Designing a nanobody against an antibiotic biosynthesis monooxygenase

The starting design is a 119-residue nanobody that rests its framework and two of its binding loops, CDR1 and CDR2, against a helical surface of an antibiotic biosynthesis monooxygenase from Actinomycetota. Every structure here, and every gain, loss or neutral effect, is a computational estimate rather than a measurement.

Target sequence: MIVVTEHRAGDDFLAPATQLLEVLAAAEGFISGQVGRSPDEPDIWIVSTRWRDVGSMRRGFGSFDAKVAAAPVMLSASDRVSAYEVLVQATPGELVDRSSDRA

Starting design: EVQLVESGGGVVQPGGSLRLSCAASGSIGSIDVSAWYRQAPGKQRELVALITSDGRKHSADSVKGRFTISRVNAKDTVYLQMNSLRPEDTALYYCYMAVNRRGSMDDYWGQGTLVTVSS

Backbone model:
């Protein structure tokens, strides 16, 4: 599972976004996460996380500590679909077709 | 269309109290998180307090011990009891509710209620 949210915010976005990733990274089934900023539009950010399956994603984001950490981050989020199944994954020299991330 | 309606804002002296309330104008569904945010002039909107569906509460350090969030599930109503108010608590206060729907989270915001703390 991939969760990606887009945000319009100033430079003070990085601290709360980092704290959210720290909380999520302690959750069972967390794989990786990133906070990114557009080099061409420096008020546009993304928060990206990857999870083993839908169940681990929902439990990770559903924890009390994650809800508290997410509160300052989600103020600037766009209203669009943010959670996606991983159907294809590539690494250097390798491409993996995945049938479903559903648990 | 569901709307969140805040009430209870007003002008109060330092050390005074106010109780904000927020109710959904229609069927909102299964509320996962209810919260109060505030925005002071020239500042970003910030979390004041939040309550989860299982009743766990969190308050910002700046209001801890002075503000208490509570919820009445049967009425889809959330309250903010504000005690020992200070001039720095002056802000527009927004109600927020997050609702679980079909594997996504729907966010609802109120239009805000103004709280002014001045002598």
């Amino acid at each position: 599972m991939i969760v990606v949210t887009e945000h319009r915010a100033g430079d003070d976005f990085l601290a709360p976004a980092t704290q959210l990733l720290e909380v999520l990274a302690a959750a069972e089934g967390f794989i990786s996460g990133q906070v990114g900023r557009s080099p061409d539009e420096p008020d546009i950010w993304i928060v990206s996380t990857r999870w083993r399956d839908v169940g681990s994603m929902r439990r990770g984001f559903g924890s009390f500590d994650a809800k508290v950490a997410a509160a300052p981050v989600m103020l600037s989020a766009s209203d669009r679909v943010s959670a996606y199944e991983v159907l294809v994954q590539a690494t250097p020299g390798e491409l993996v077709d995945r049938s479903s991330d559903r648990a | 269309e569901v709307q969140l309606v805040e009430s209870g804002g007003g002008v109060v002296q330092p050390g005074g109290s106010l109780r904000l309330s927020c109710a959904a104008s229609g069927s909102i569904g299964s509320i996962d998180v209810s919260a109060w945010y505030r925005q002071a002039p020239g500042k970003q909107r910030e979390l004041v307090a939040l309550i989860t569906s299982d009743g766990r509460k969190h308050s910002a350090d700046s209001v801890k011990g002075r503000f208490t969030i509570s919820r009445v599930n049967a009425k889809d109503t959330v309250y903010l009891q504000m005690n020992s108010l200070r001039p720095e608590d002056t802000a527009l206060y927004y109600c927020y509710m997050a609702v679980n729907r079909r594997g996504s989270m729907d966010d609802y915001w109120g239009q805000g209620t103004l709280v002014t703390v001045s002598s």

Residues are numbered sequentially along each chain, not by an antibody scheme. In the binder's CDR1, Asp32 forms a salt bridge with target Lys67, and Val33 lies against the same lysine. In CDR2, Thr52, Arg56 and His58 gather around target Phe64, while Leu50 and His58 cover target Val68. Framework residues Tyr37, Arg45, Leu47 and Trp109 meet the target's nonpolar patch at Ala71 and Leu75. Hydrogen bonds run from binder Tyr37 to the backbone of target Ala71, and from binder Gln44 to target Asp12. Each trial is compared with the best design so far, called the baseline.

Trial 1. Carrying D32G/V33I/L50M, the binder is predicted to attach far less firmly. Glycine removes the charge that pairs with target Lys67, while the other changes reshape side chains lying against target Lys67 and Val68. The variant has no reliable placement on the target, and the blame cannot be divided among its changes.

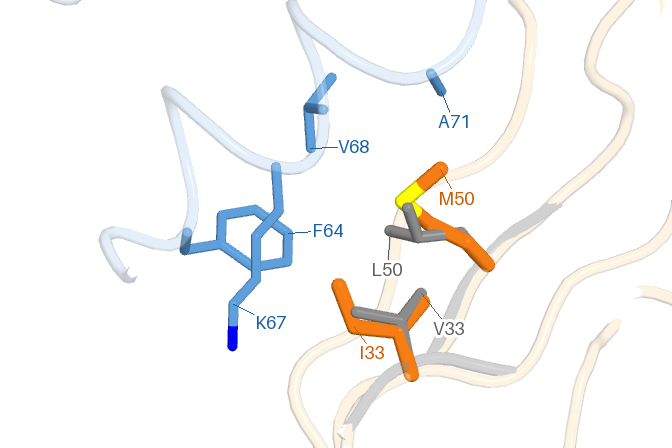
L50M and V33I are overlaid on the earlier pose near target Phe64, Lys67, Val68 and Ala71, with old side chains gray, new ones orange and target residues blue. In every panel, a dashed line is a polar contact in that particular model; only those that persist from model to model count as bonds in the text.

Trial 2. The binder is modified through L50H, and its computed affinity falls steeply. Leucine offers target Val68 a matching hydrocarbon surface, whereas histidine is flat and more polar. That mismatch may be why no dependable pose emerges. The starting design remains the baseline.

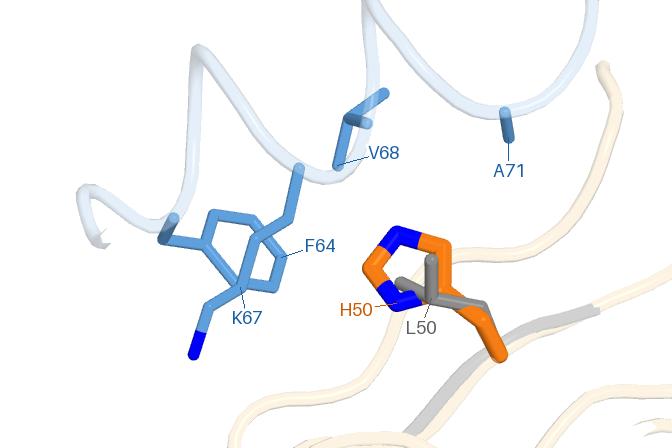
L50H is overlaid on the earlier pose beside target Phe64, Lys67, Val68 and Ala71.

Trial 3. The G103V variant's modelled engagement with the target intensifies. In the third binding loop, CDR3, glycine only grazes target Arg58, while valine also brushes target Met1, Met57 and Ala83. These contacts are light, but the added nonpolar surface plausibly helps. The gain comes even though binder Gln44 loses its hydrogen bond and binder Arg102 approaches the target's own positively charged Arg102. G103V enters the baseline.

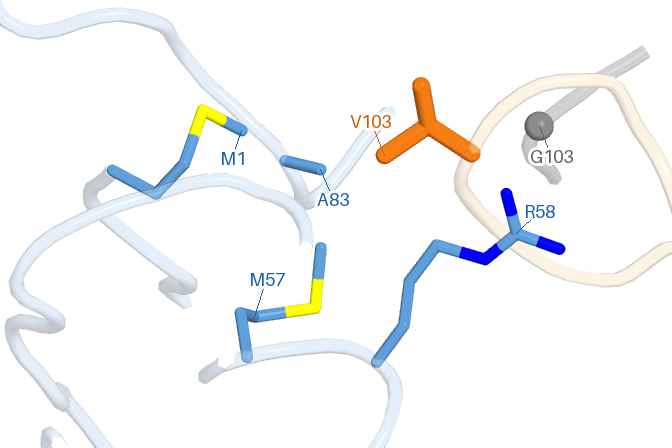
G103V is shown with target Met1, Met57, Arg58 and Ala83.

Trial 4. T52V/K57T/H58R within CDR2 is predicted to disfavor binding. Binder positions 52 and 57 meet target Phe64 much as before. The new arginine keeps histidine's contact with target Val68, leans on target Phe64 and forms a salt bridge with target Asp65, and the two Arg102 side chains separate. These apparently helpful contacts do not explain the loss, and the changes are dropped.

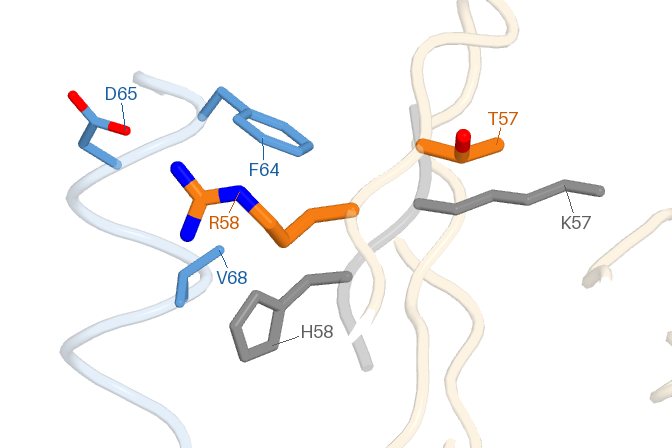
H58R and K57T are shown with target Phe64, Asp65 and Val68.

Trial 5. Introducing M105W is expected to raise binding. Methionine has no lasting partner here, but tryptophan settles against target Met57, Arg58 and Phe61, where its broad ring probably covers exposed nonpolar surface. Binder Asn100 and the backbone of binder Val103 now hydrogen-bond to target Arg58, and binder Gln44 regains target Asp12. M105W is carried forward.

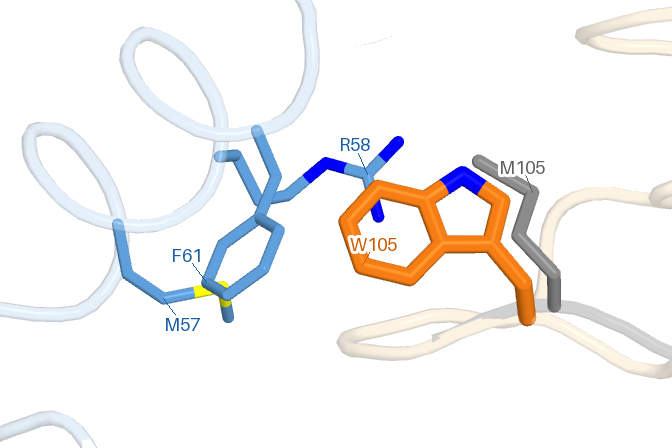
M105W is shown with target Met57, Arg58 and Phe61.

Trial 6. With S104G, the binder is predicted to grip the target better. Serine merely skims target Arg58 and Ala83, whereas glycine makes a backbone hydrogen bond to that arginine. Glycine allows backbone angles that strain other residues, which may let the loop turn more comfortably. S104G joins the baseline.

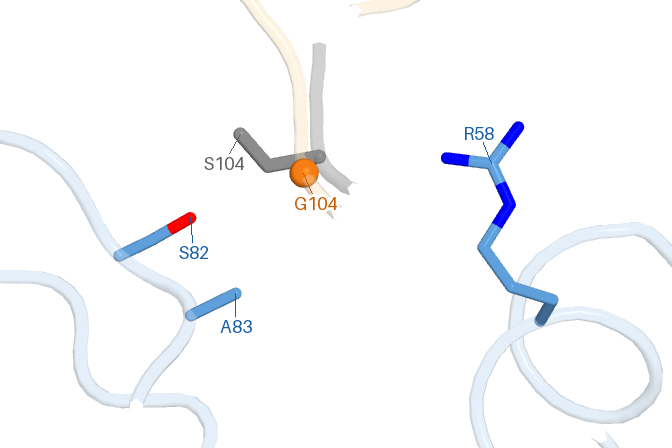
S104G is shown with target Arg58, Ser82 and Ala83.

Trial 7. Carrying K57T, the binder is expected to attach with about equal firmness. Both lysine and threonine only graze target Phe64, suggesting that this side chain contributes little. The baseline keeps lysine.

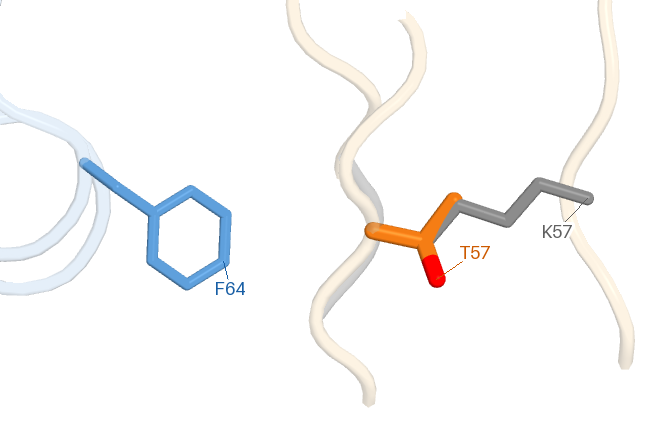
K57T is shown with target Phe64.

Trial 8. The binder is altered through H58E, and its predicted affinity falls sharply. Histidine rests on target Val68, while the glutamate variant cannot be placed with confidence. A negative charge probably sits poorly beside that nonpolar residue and may also repel nearby target Asp65. Histidine stays.

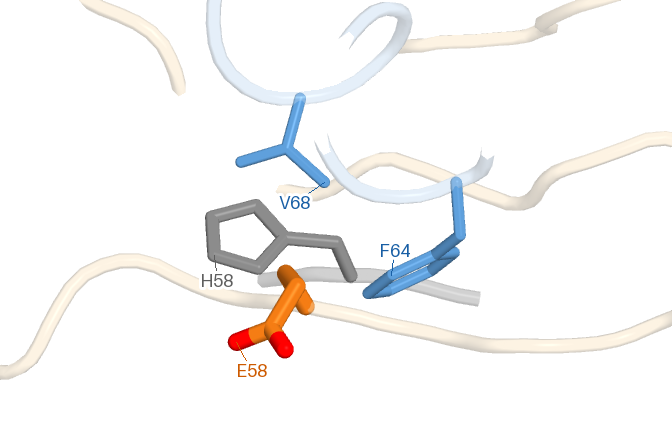
H58E is shown with target Phe64 and Val68.

Trial 9. The K57T/D106E/D107N variant's computed engagement remains roughly steady. Before and after, binder position 57 brushes target Phe64, position 106 has no consistent partner and position 107 skims target Met74. None of the changes is kept.

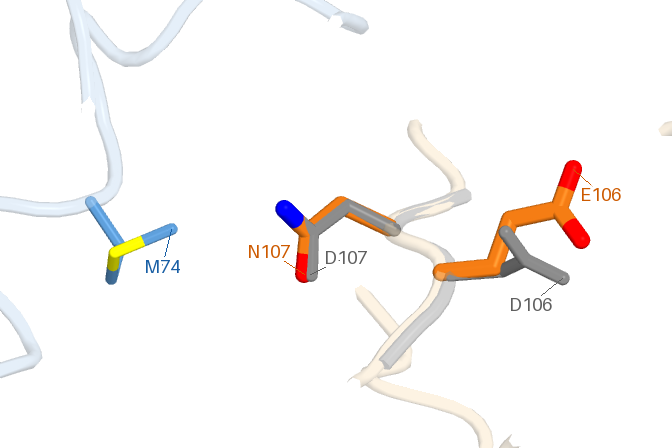
D107N and D106E are shown with target Met74.

Trial 10. R101M within CDR3 strongly disfavors predicted binding. Arginine has only a glancing contact with target Val81. Methionine gains a backbone hydrogen bond to target Arg58, and binder Arg45 meets target Leu75. However, binder Asn100 and Gly104 lose their bonds to target Arg58, and binder Trp105 leaves target Met57. The arginine, which is retained, may therefore matter through the shape of the whole loop.

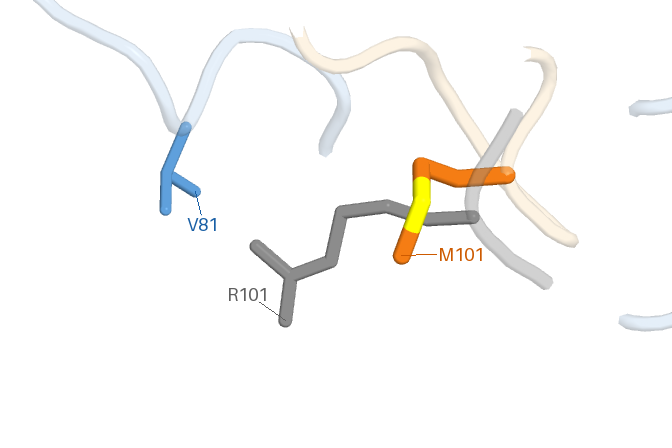
R101M is shown with target Val81.

Trial 11. Introducing L50S/R56K/V103T is expected to lower binding greatly. The binder adopts a different pose, in which the small serine scarcely reaches target Val68 and lysine loses arginine's hold on target Phe64. Threonine keeps neither valine's contact with target Val54 nor its backbone bond to target Arg58. Any of the changes could be responsible, and all are discarded.

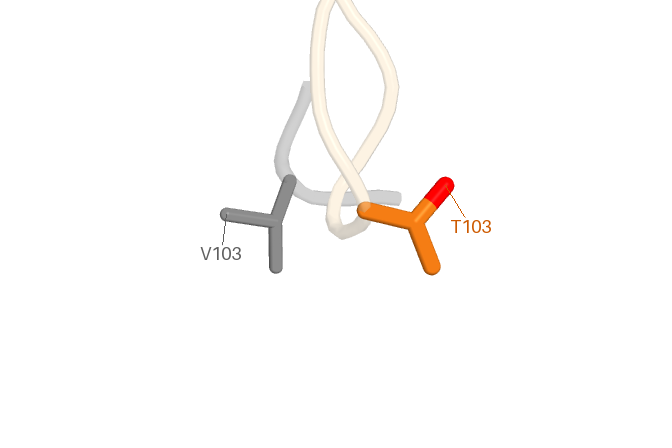
V103T is shown with the old binder overlaid on the new pose and no target residue near enough to draw.

Trial 12. With A98Q/R102G/D106E, the modelled binder grips the target worse. None of the original side chains has a stable partner. Glutamine now hydrogen-bonds to target Lys67, which binder Thr52 also contacts, glycine grazes target Arg58, and glutamate stays unengaged. The added contacts do not account for the decline, and the baseline stands.

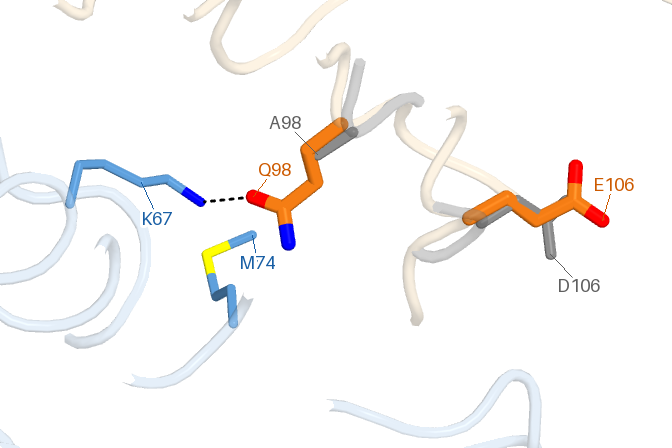
A98Q and D106E are shown with target Lys67 and Met74.

Trial 13. Carrying R56Q/R102E/D107N, the binder is predicted to attach more firmly. Glutamine lies on target Phe64 as arginine does in the baseline. At binder position 102, glutamate replaces an unengaged arginine and forms a salt bridge with target Arg102. Position 107 goes from brushing target Met74 to resting on target Asp79 and hydrogen-bonding with the backbone of target Ser78 and Asp79. Binder Arg45 and His58 pick up target Leu75 and Phe64 respectively, while binder Arg101 approaches the like charge of target Arg80. Since D107N makes no such bonds in trial 9, the charge reversal may help seat the loop, though neither change is tested alone. All three enter the baseline.

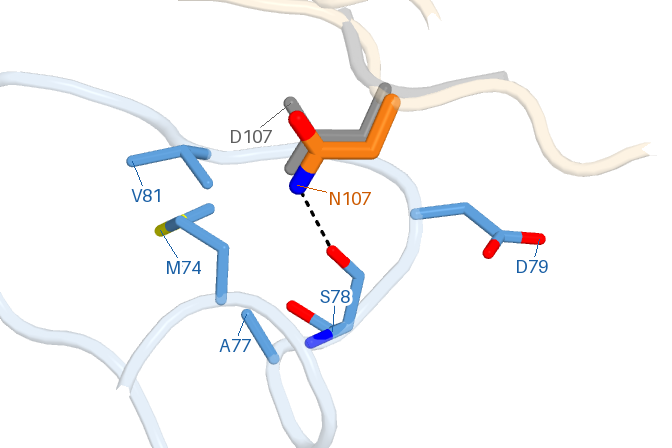
D107N is shown with target Met74, Ala77, Ser78, Asp79 and Val81.

Trial 14. The binder is modified through D106F, and its computed affinity falls. In the current baseline, binder Asp106 forms a salt bridge with target Arg80, whereas phenylalanine finds no steady partner. Binder Arg101 also loses its contacts with target Arg80 and Ser82, and binder Trp105 its backbone bond to target Val81. Aspartate, which stays, plausibly offsets the neighboring positive charges and steadies this stretch.

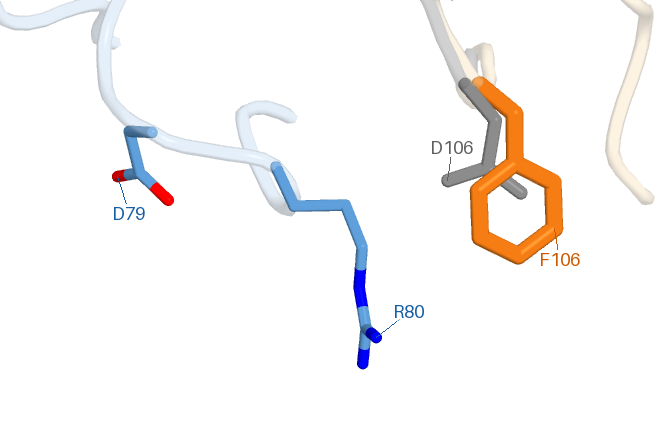
D106F is shown with target Asp79 and Arg80.

Trial 15. The Q56R variant's predicted engagement remains about the same. Either side chain lies against target Phe64. Because this undoes one change from trial 13 at no evident cost, that gain probably comes from R102E, D107N or both. The baseline keeps glutamine.

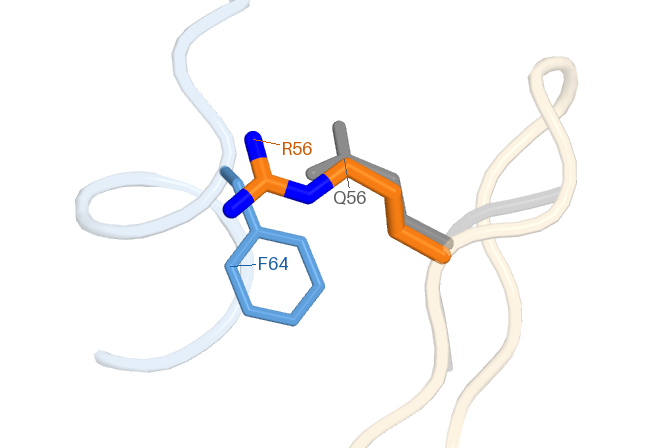
Q56R is shown with target Phe64.

Trial 16. N107F within CDR3 is computed to disfavor binding. Phenylalanine rests on target Met74 but gives up asparagine's hydrogen bonds with target Ser78 and Asp79. Binder Arg101 also leaves target Arg80, and binder Arg45 leaves target Leu75. A small polar residue seems to suit this exposed backbone better than a bulky ring, and asparagine is retained.

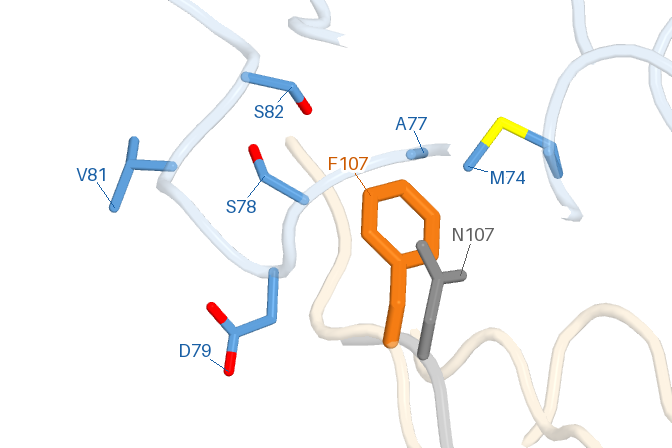
N107F is shown with target Met74, Ala77, Ser78, Asp79, Val81 and Ser82.

Trial 17. Introducing V103K is expected to lower binding. Lysine trades valine's contacts with target Val54 and Arg58 for a backbone bond to target Ala83 and a salt bridge with target Glu85. The backbones of binder Arg101 and Glu102 now bond to target Arg58, and that of binder Asp32 to target Lys67. Meanwhile, binder Val33, Asn100 and Arg101 lose contacts with target Lys67, Arg58 and Arg80 respectively. The new polar bonds apparently fail to repay the lost packing, and valine stays.

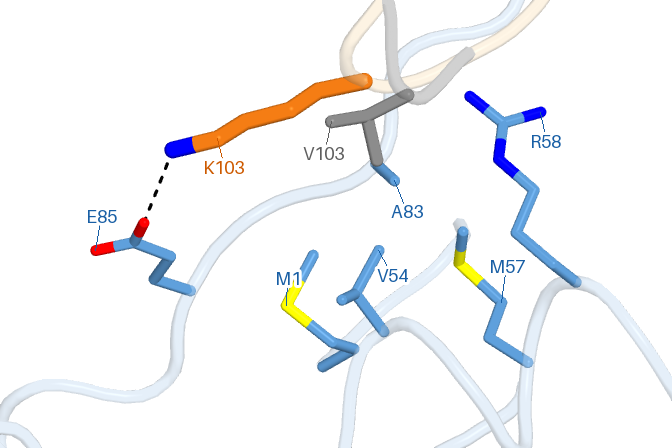
V103K is shown with target Met1, Val54, Met57, Arg58, Ala83 and Glu85.

Trial 18. With L50F, the binder is predicted to grip the target far worse. Phenylalanine contacts target Val68, as leucine does, but the binder shifts to a different pose. The ring is probably too bulky for the original arrangement, so being nonpolar appears insufficient here. The change is dropped.

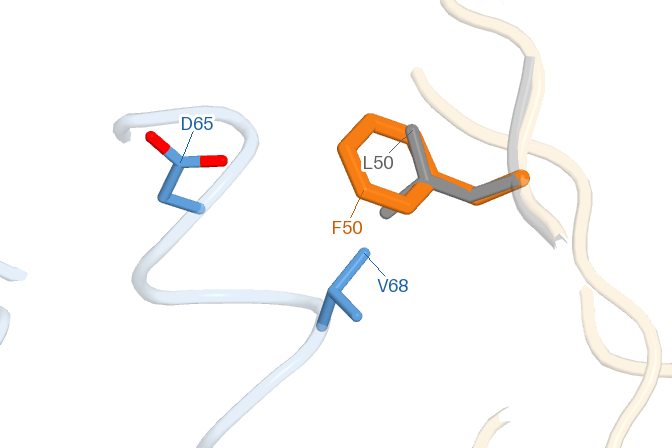
L50F is shown near target Asp65 and Val68, with the old binder overlaid on the new pose.

The best design overall comes from trial 13 and carries R56Q/R102E/G103V/S104G/M105W/D107N. It is predicted to bind far better than the starting design, and its interface is modelled with confidence.

Final design: EVQLVESGGGVVQPGGSLRLSCAASGSIGSIDVSAWYRQAPGKQRELVALITSDGQKHSADSVKGRFTISRVNAKDTVYLQMNSLRPEDTALYYCYMAVNREVGWDNYWGQGTLVTVSS

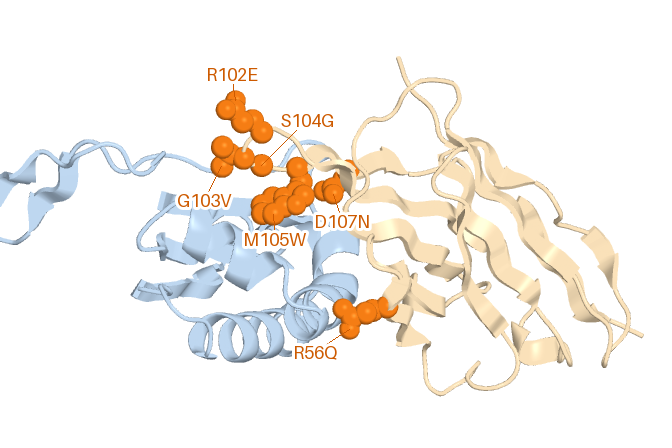
The whole final complex shows the target in pale blue and the binder in pale orange, with side chains that differ from the start as orange spheres.

The predictions favor a binder that preserves its hold on the target's helical surface at Phe64, Lys67, Val68, Ala71 and Leu75. Binder Leu50 appears to need both its size and its nonpolar character, and histidine is the best residue tried at binder position 58. Position 56 accepts arginine or glutamine, and position 57 lysine or threonine. Binder Asp32, Val33, Thr52 and the framework contacts complete this surface, though none is tested alone.

In CDR3, the predictions favor a compact nonpolar valine at 103 near target Val54, a flexible glycine at 104, and a large aromatic tryptophan at 105 against target Met57, Phe61 and Val81. Around them belong polar partners: binder Asn100 for target Arg58, binder Arg101 and Asp106 around target Arg80, binder Glu102 opposite target Arg102, and binder Asn107 along the backbone of target Ser78 and Asp79. They disfavor rings at binder position 50, glutamate at 58, methionine at 101, lysine at 103 and phenylalanine at 106 or 107, even where such a change brings a new contact of its own.